A tryptophan on one of the target's helices offered a broad aromatic surface for a binder to cover, with a methionine and an aspartate close by. The target was an HTH luxR-type domain-containing protein from Pseudomonadota, possibly a single domain of it, and the design was an 87-residue minibinder. Every structure and outcome here came from a prediction model, with nothing measured in a laboratory.

Target: METITRGKWTGHLGMLLAPRELEALLWVAQDLTTKEIARLMEVSPGTVANGIERVIHKLKAKRRMDAVMKAWDQKIISPLALPLPALSPCML

Starting binder: MSEAERLALELLAVIRERAARSSGRDLEFHQFQIRPVEEALAALRASDWSDEEKLRQLKAYIEALAIVKNEGGKDNFNVGEEFKRLQ

Predicted structure:
């Protein structure tokens, strides 16, 4: 399984979100503005805004923070801290 | 029980109480927070980390959770501030 990490968050490639969409959402999860994300990703703010709108639509979310919540719940993204055990053999 | 596990349990109790008194958007917000904190507690219990490392890991995780705002709801509960209060 392929992942990307941005700051303090990790995302899983090959799921619902395209790579650039996933990257943008990882920055949204860290409370960055569209302008800040655009600078980091070296694209226009409009490109970021459109990408976030696609994320919101794909996740059937109401707003950008709702999209973060839904992606986290679906295991598409997660914080880097406290990496969840995949299924501990001791717990099966 | 480590200090981190105790804090996670106490935080869960607070969030569950607020969820029990909430409806609509506020309820969705609190319900969202319950599962990540339950998973954090499970990870702390399963790890071989020292008590100090467990606390450091929990703090970073809760800070990440605290970024997620209650968009469109009325409850201003901040899980990060509650975590500090419980310490």

That tryptophan, Trp72, lay against the binder's second and third helices. Each variant was compared with the parent sequence, the best design up to that point.

## Gln57Arg

The binder's Gln57, in helix 3, rested on the target's Leu82 and hydrogen-bonded to its backbone. Arginine was predicted to bind worse and was dropped. Its hydrogen bond went to the target's Ala81 backbone instead, and binder Leu44 and Tyr61 lost their contacts with Leu82 and Ala81, respectively. The longer side chain may have unsettled its neighbors.

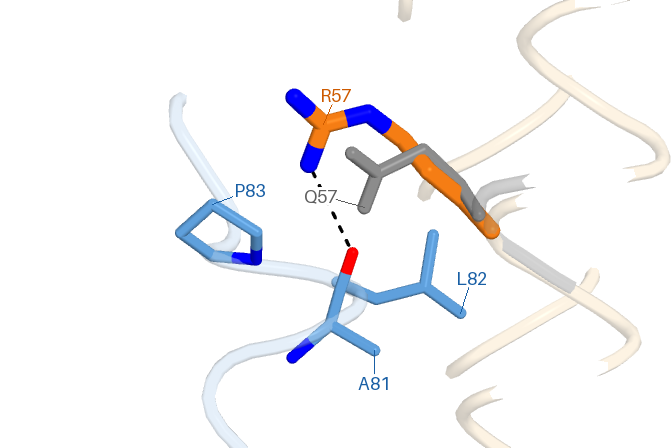
Gln57Arg beside target Ala81, Leu82 and Pro83, with the old side chain gray, the new one orange and target residues blue. Here and below, any dashes link polar atoms that lie close in one sampled model; the description keeps to bonds found in a majority of the models.

## Ala43Val/Asn78Asp

Binder Ala43, in helix 2, only grazed target Leu82 and Leu84, while Asn78, in a loop, had no lasting contact. The pair was computed to be favorable and entered the parent sequence. Val43 packed against the target's Leu82, Leu84 and Leu87, and Asp78 stayed clear. Better hydrophobic packing was a plausible cause, although neither mutation was tested alone.

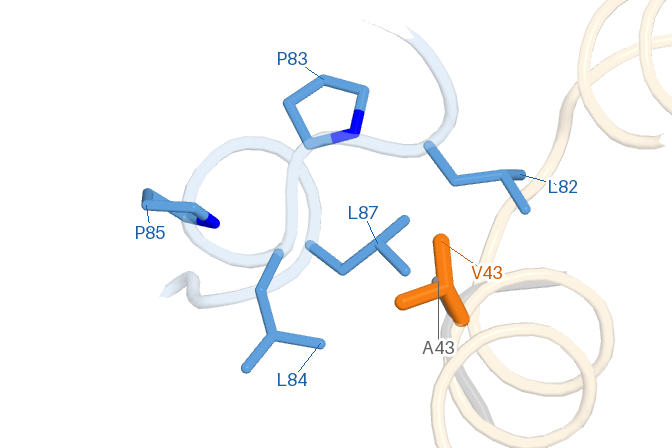
Ala43Val near target Leu82, Leu84 and Leu87.

## Arg35Asn/Lys69Ile

The binder's Arg35, in helix 2, formed a salt bridge with target Asp73, and its loop residue Lys69 brushed Met65. This variant was expected to hurt and was discarded. Ile69 reached the target's Met69, but Asn35 hardly met Asp73, and binder Glu71 lost its hydrogen bonds to the target backbone. The polar losses may have outweighed the new packing.

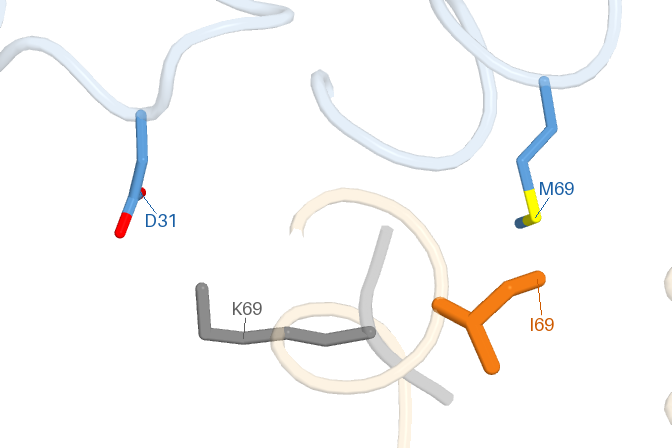
Lys69Ile with target Asp31 and Met69.

## Phe32Arg/Tyr61Ile

Binder Phe32, in helix 2, covered target Met69 and Trp72, while Tyr61, in helix 3, spanned Trp72, Pro79, Ala81 and Leu82. Replacing both was predicted to diminish binding greatly, so the parent sequence stood. Arg32 turned to a salt bridge with target Asp66, and Ile61 kept only Trp72 and Leu82. Together they probably left too much nonpolar surface uncovered.

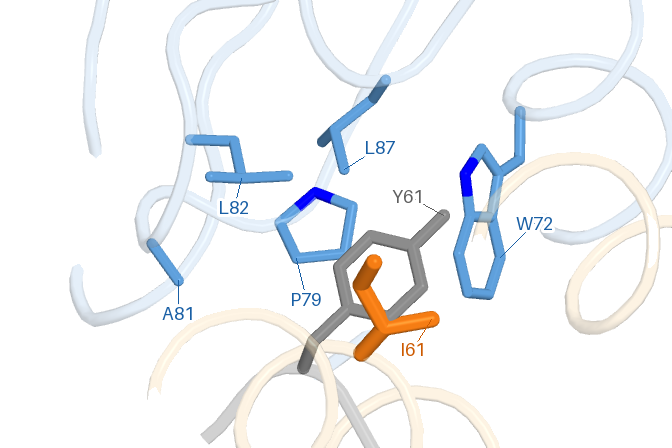
Tyr61Ile among target Trp72, Pro79, Ala81 and Leu82.

## Gln57Arg with Val43 present

Binder Gln57 still held the target's Leu82 backbone when arginine was tried in the updated parent sequence. The variant was less likely to bind, by the model, and was not kept. The hydrogen bond again moved to target Ala81, which binder Tyr61 no longer touched, suggesting some local crowding.

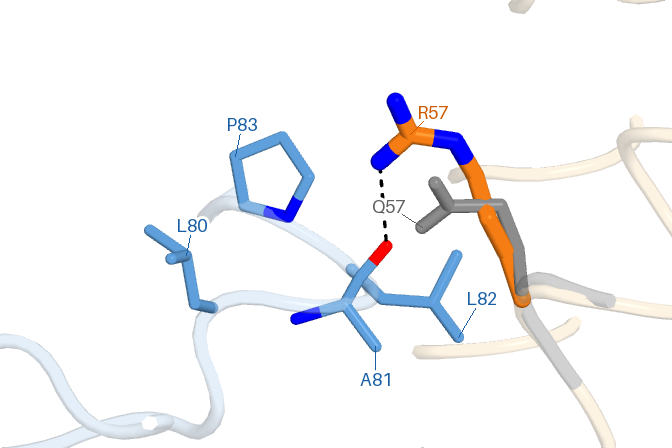
Gln57Arg alongside target Ala81 and Leu82.

## Glu28Met

The binder's Glu28, in helix 2, had originally paired with target Lys62 but now made only glancing contact. Methionine was predicted to bind far worse and was rejected. It found no stable partner. The contacts did not explain so large an effect, though lost attraction to the target's nearby positive charges might have contributed.

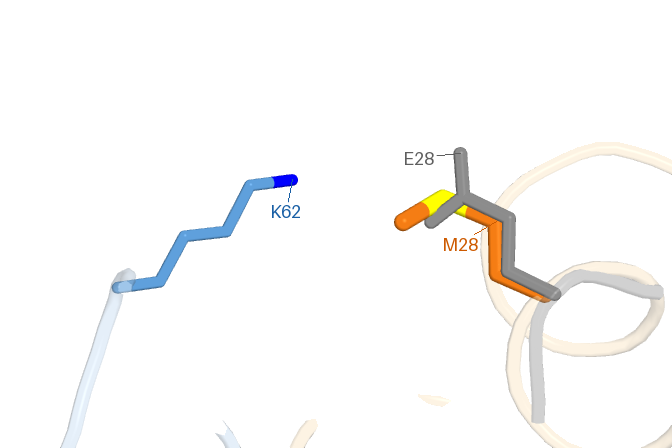
Glu28Met near target Lys62.

## Glu71Lys

Binder Glu71, in the loop after helix 3, lay against target Arg63 and Met65 and hydrogen-bonded to the Met65 and Asp66 backbone. Reversing its charge was computed to be highly unfavorable, and glutamate stayed. The model could not place the lysine confidently. Repulsion from the target's Arg63 and Arg64 was a possible cause.

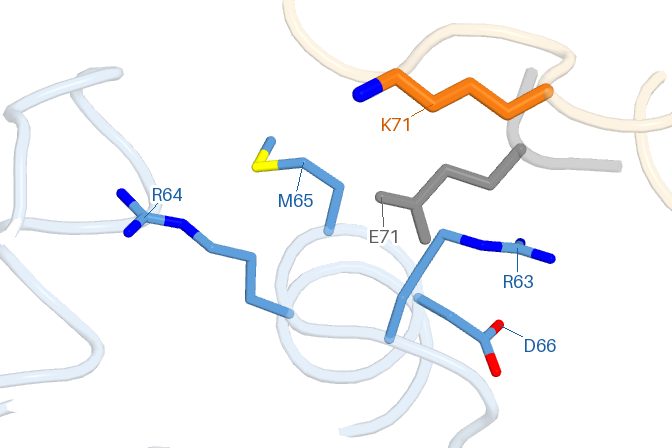
Glu71Lys by target Arg63, Arg64, Met65 and Asp66.

## Glu39Ala/Tyr61Asn

The binder's Glu39, in helix 2, made a salt bridge with target Lys75, and Tyr61 stretched from Trp72 to Leu82. The double mutation was expected to hurt badly and was set aside. Ala39 lost the bridge, Asn61 touched only Leu82, and binder Gln57 lost its hydrogen bond. A small polar residue seemed poorly suited to this nonpolar patch, but either mutation could have contributed.

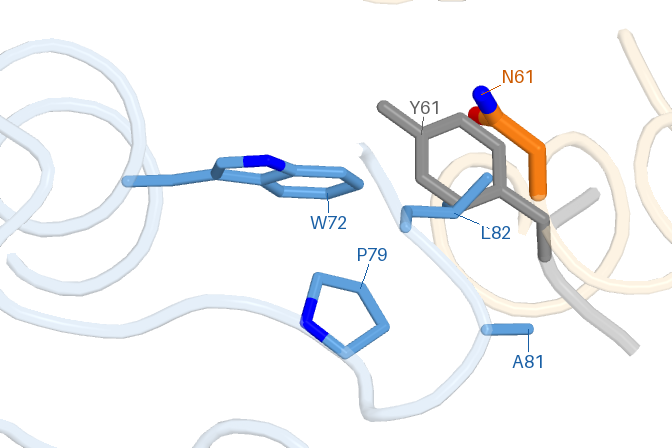
Tyr61Asn facing target Trp72, Pro79, Ala81 and Leu82.

## Ile67Asn

Binder Ile67, at the end of helix 3, sat against target Gln30 and Asp31. Asparagine was predicted to boost binding and was carried forward. It kept both contacts, while binder Val68 gained Met65 and Lys69 gained Asp31, although Glu71 released the Asp66 backbone. An amide probably suited these polar partners better than a hydrocarbon did.

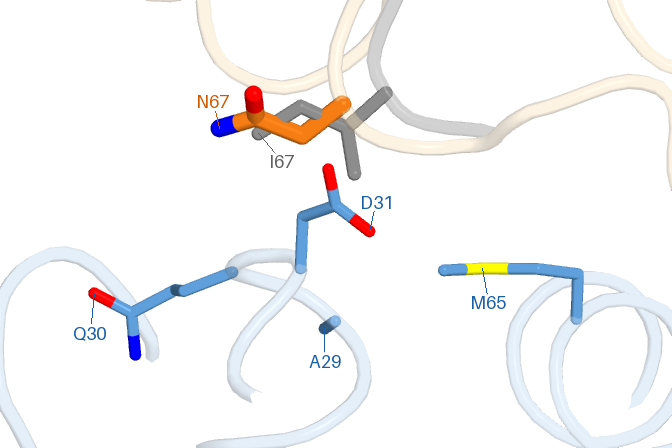
Ile67Asn next to target Gln30 and Asp31.

## Tyr61Met/Glu71Tyr

The binder's Tyr61 covered the patch between target Trp72 and Leu82, while Glu71 touched Arg63 and bonded to the Met65 backbone. The model made this variant much less likely to bind, and it was abandoned. Met61 retained only Trp72, and Tyr71 merely skimmed target Asp31. Loosening two separate parts of the interface may have been too costly.

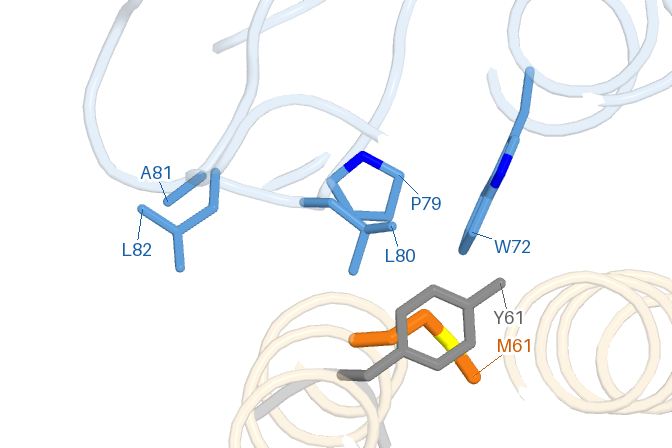
Tyr61Met with target Trp72, Pro79, Ala81 and Leu82.

## Phe32Leu/Glu71Tyr

Binder Phe32 lay on target Met69 and Trp72, and Glu71 on Arg63 and Met65. Predicted binding was about unchanged, so the parent sequence remained. Leu32 kept only Met69, while Tyr71 packed against target Asp31 and Met65 and hydrogen-bonded to Asp31, perhaps offsetting the losses. Tyrosine was thus tolerable here, which cast suspicion on Met61 in the preceding variant.

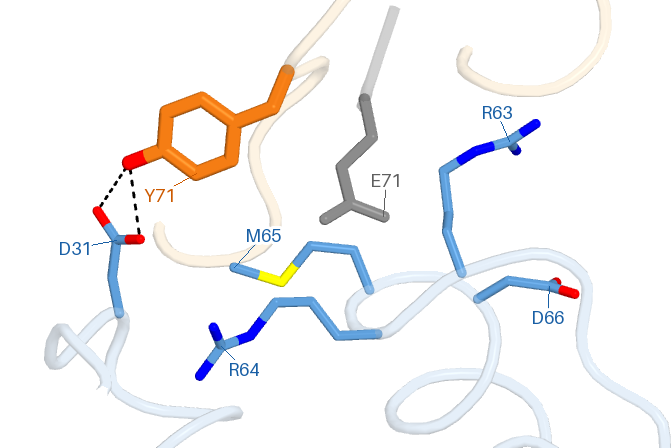
Glu71Tyr near target Asp31, Arg63 and Met65.

## Gln57Glu

Binder Gln57 had both packing and a backbone hydrogen bond with target Leu82. Glutamate was computed to be neutral and was not adopted. It preserved both interactions, presumably because it has nearly the same shape and can also accept a hydrogen bond.

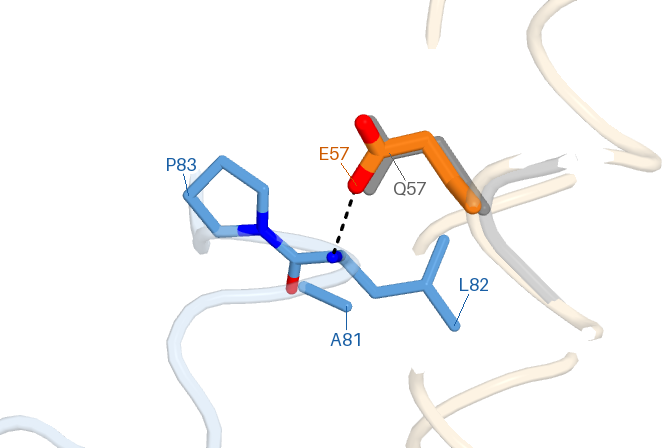
Gln57Glu beside target Ala81, Leu82 and Pro83.

## Phe32Ile/Asn67Gln

The binder's Phe32 contacted target Met69 and Trp72, and Asn67 contacted Gln30 and Asp31. This pair was predicted to bind much worse and went no further. Ile32 lost Trp72, and Gln67 lost Asp31. Leu32 had also lost Trp72 in a tolerated variant, so isoleucine's branching or glutamine's extra length may have mattered.

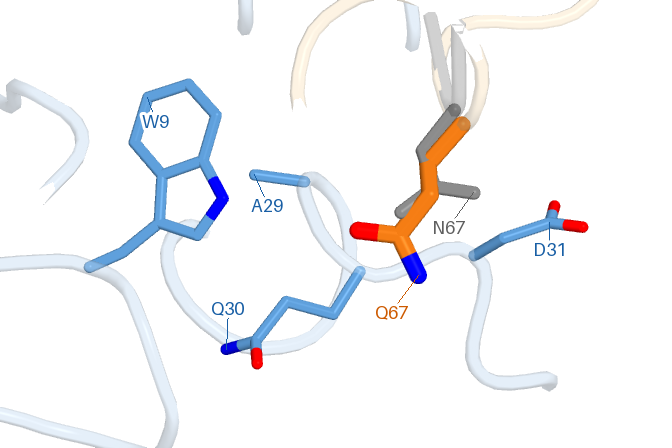
Asn67Gln near target Gln30 and Asp31.

## Pro36Lys

Binder Pro36, within helix 2, rested on target Trp72. Lysine was expected to help and joined the parent sequence. It maintained that packing and added a salt bridge to target Asp73, while binder Val68 shifted from Met65 to Trp72. Its hydrocarbon stem and charged tip apparently suited the adjoining aromatic and acidic residues, and removing proline may also have steadied the helix.

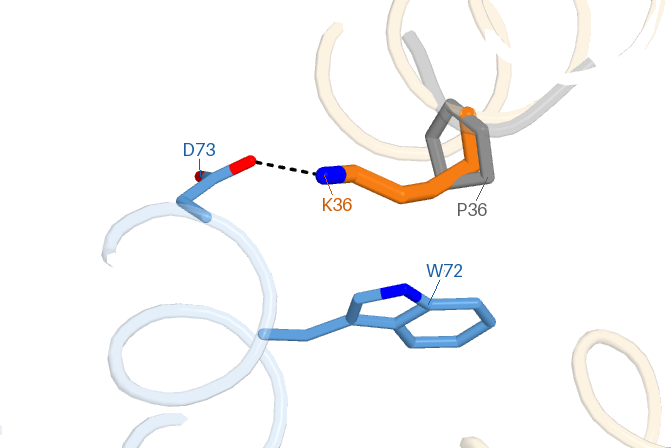
Pro36Lys against target Trp72 and Asp73.

## Gln57Arg with Lys36 present

Binder Gln57, still bonded to the target's Leu82 backbone, was again changed to arginine. This time the computed effect was negligible, and glutamine was retained. Arg57 bonded to target Ala81 and cost binder Leu44 and Tyr61 a contact each, much as before. The contacts did not explain the milder outcome, so any penalty seemed to depend on the surrounding sequence.

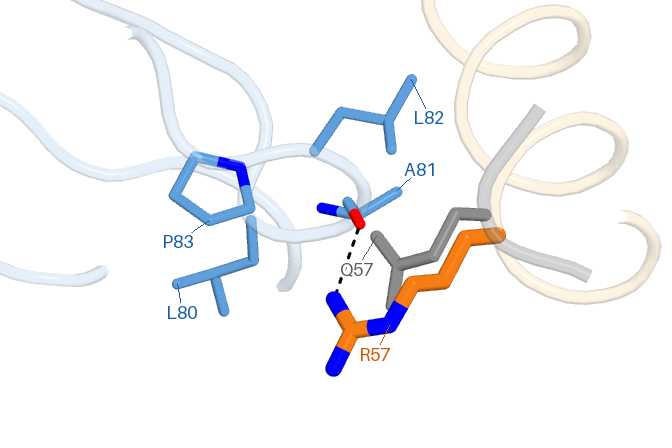
Gln57Arg by target Ala81, Leu82 and Pro83.

## Ala46Ser

The binder's Ala46, in helix 2, had no persistent target contact. Serine was expected neither to help nor to hurt and was left out. It too stayed off the target, which probably explained the indifference.

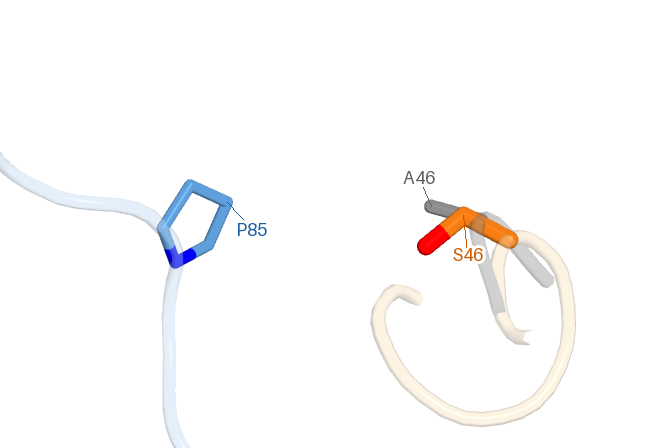
Ala46Ser in the vicinity of target Pro85.

## Tyr61Phe

Binder Tyr61 packed against target Trp72, Pro79, Ala81 and Leu82. Phenylalanine was predicted to bind about equally well, and tyrosine stayed. The same contacts survived, suggesting that the ring mattered more than the hydroxyl.

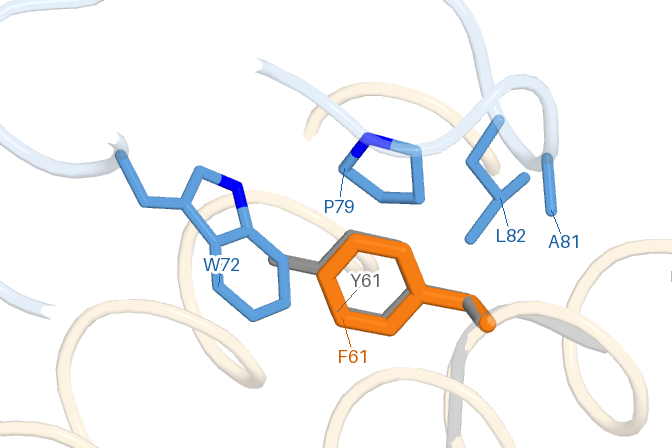
Tyr61Phe among target Trp72, Pro79, Ala81 and Leu82.

## What the predictions favored

The best design carried Pro36Lys/Ala43Val/Ile67Asn/Asn78Asp. It had a confidently modelled interface and was predicted to bind far better than the start.

Final binder: MSEAERLALELLAVIRERAARSSGRDLEFHQFQIRKVEEALAVLRASDWSDEEKLRQLKAYIEALANVKNEGGKDNFDVGEEFKRLQ

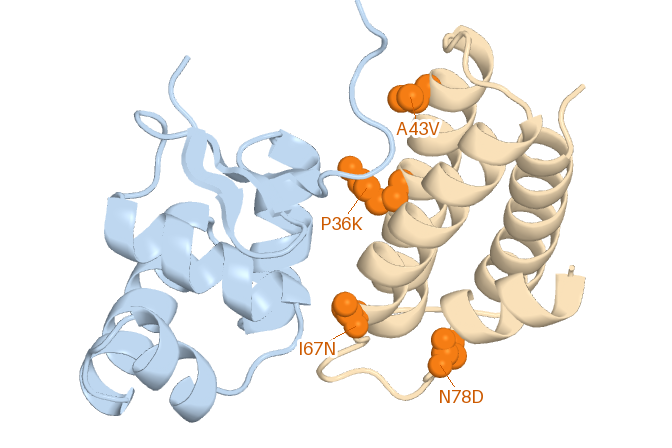
The whole final complex, with the target pale blue, the binder pale orange and side chains differing from the start as orange spheres.

The predictions favored nonpolar cover from the target's Met69 and Trp72 across to Leu82. An aromatic ring at binder position 61 spanned much of this surface, supported by Phe32, Val43, Leu44, Leu65 and Val68. Around it, they favored positive side chains at binder positions 35 and 36 facing target Asp73, a short amide at 67 beside Asp31, and glutamine or glutamate at 57 for the Leu82 backbone. Glutamate suited 71, although tyrosine was tolerated alongside Leu32.

The choices to avoid, by the model, were lysine at binder position 71, methionine in place of Glu28, and arginine at 57, which never helped. Nonaromatic residues at 61 and arginine or isoleucine at 32 also looked risky, though each was tested only together with another mutation.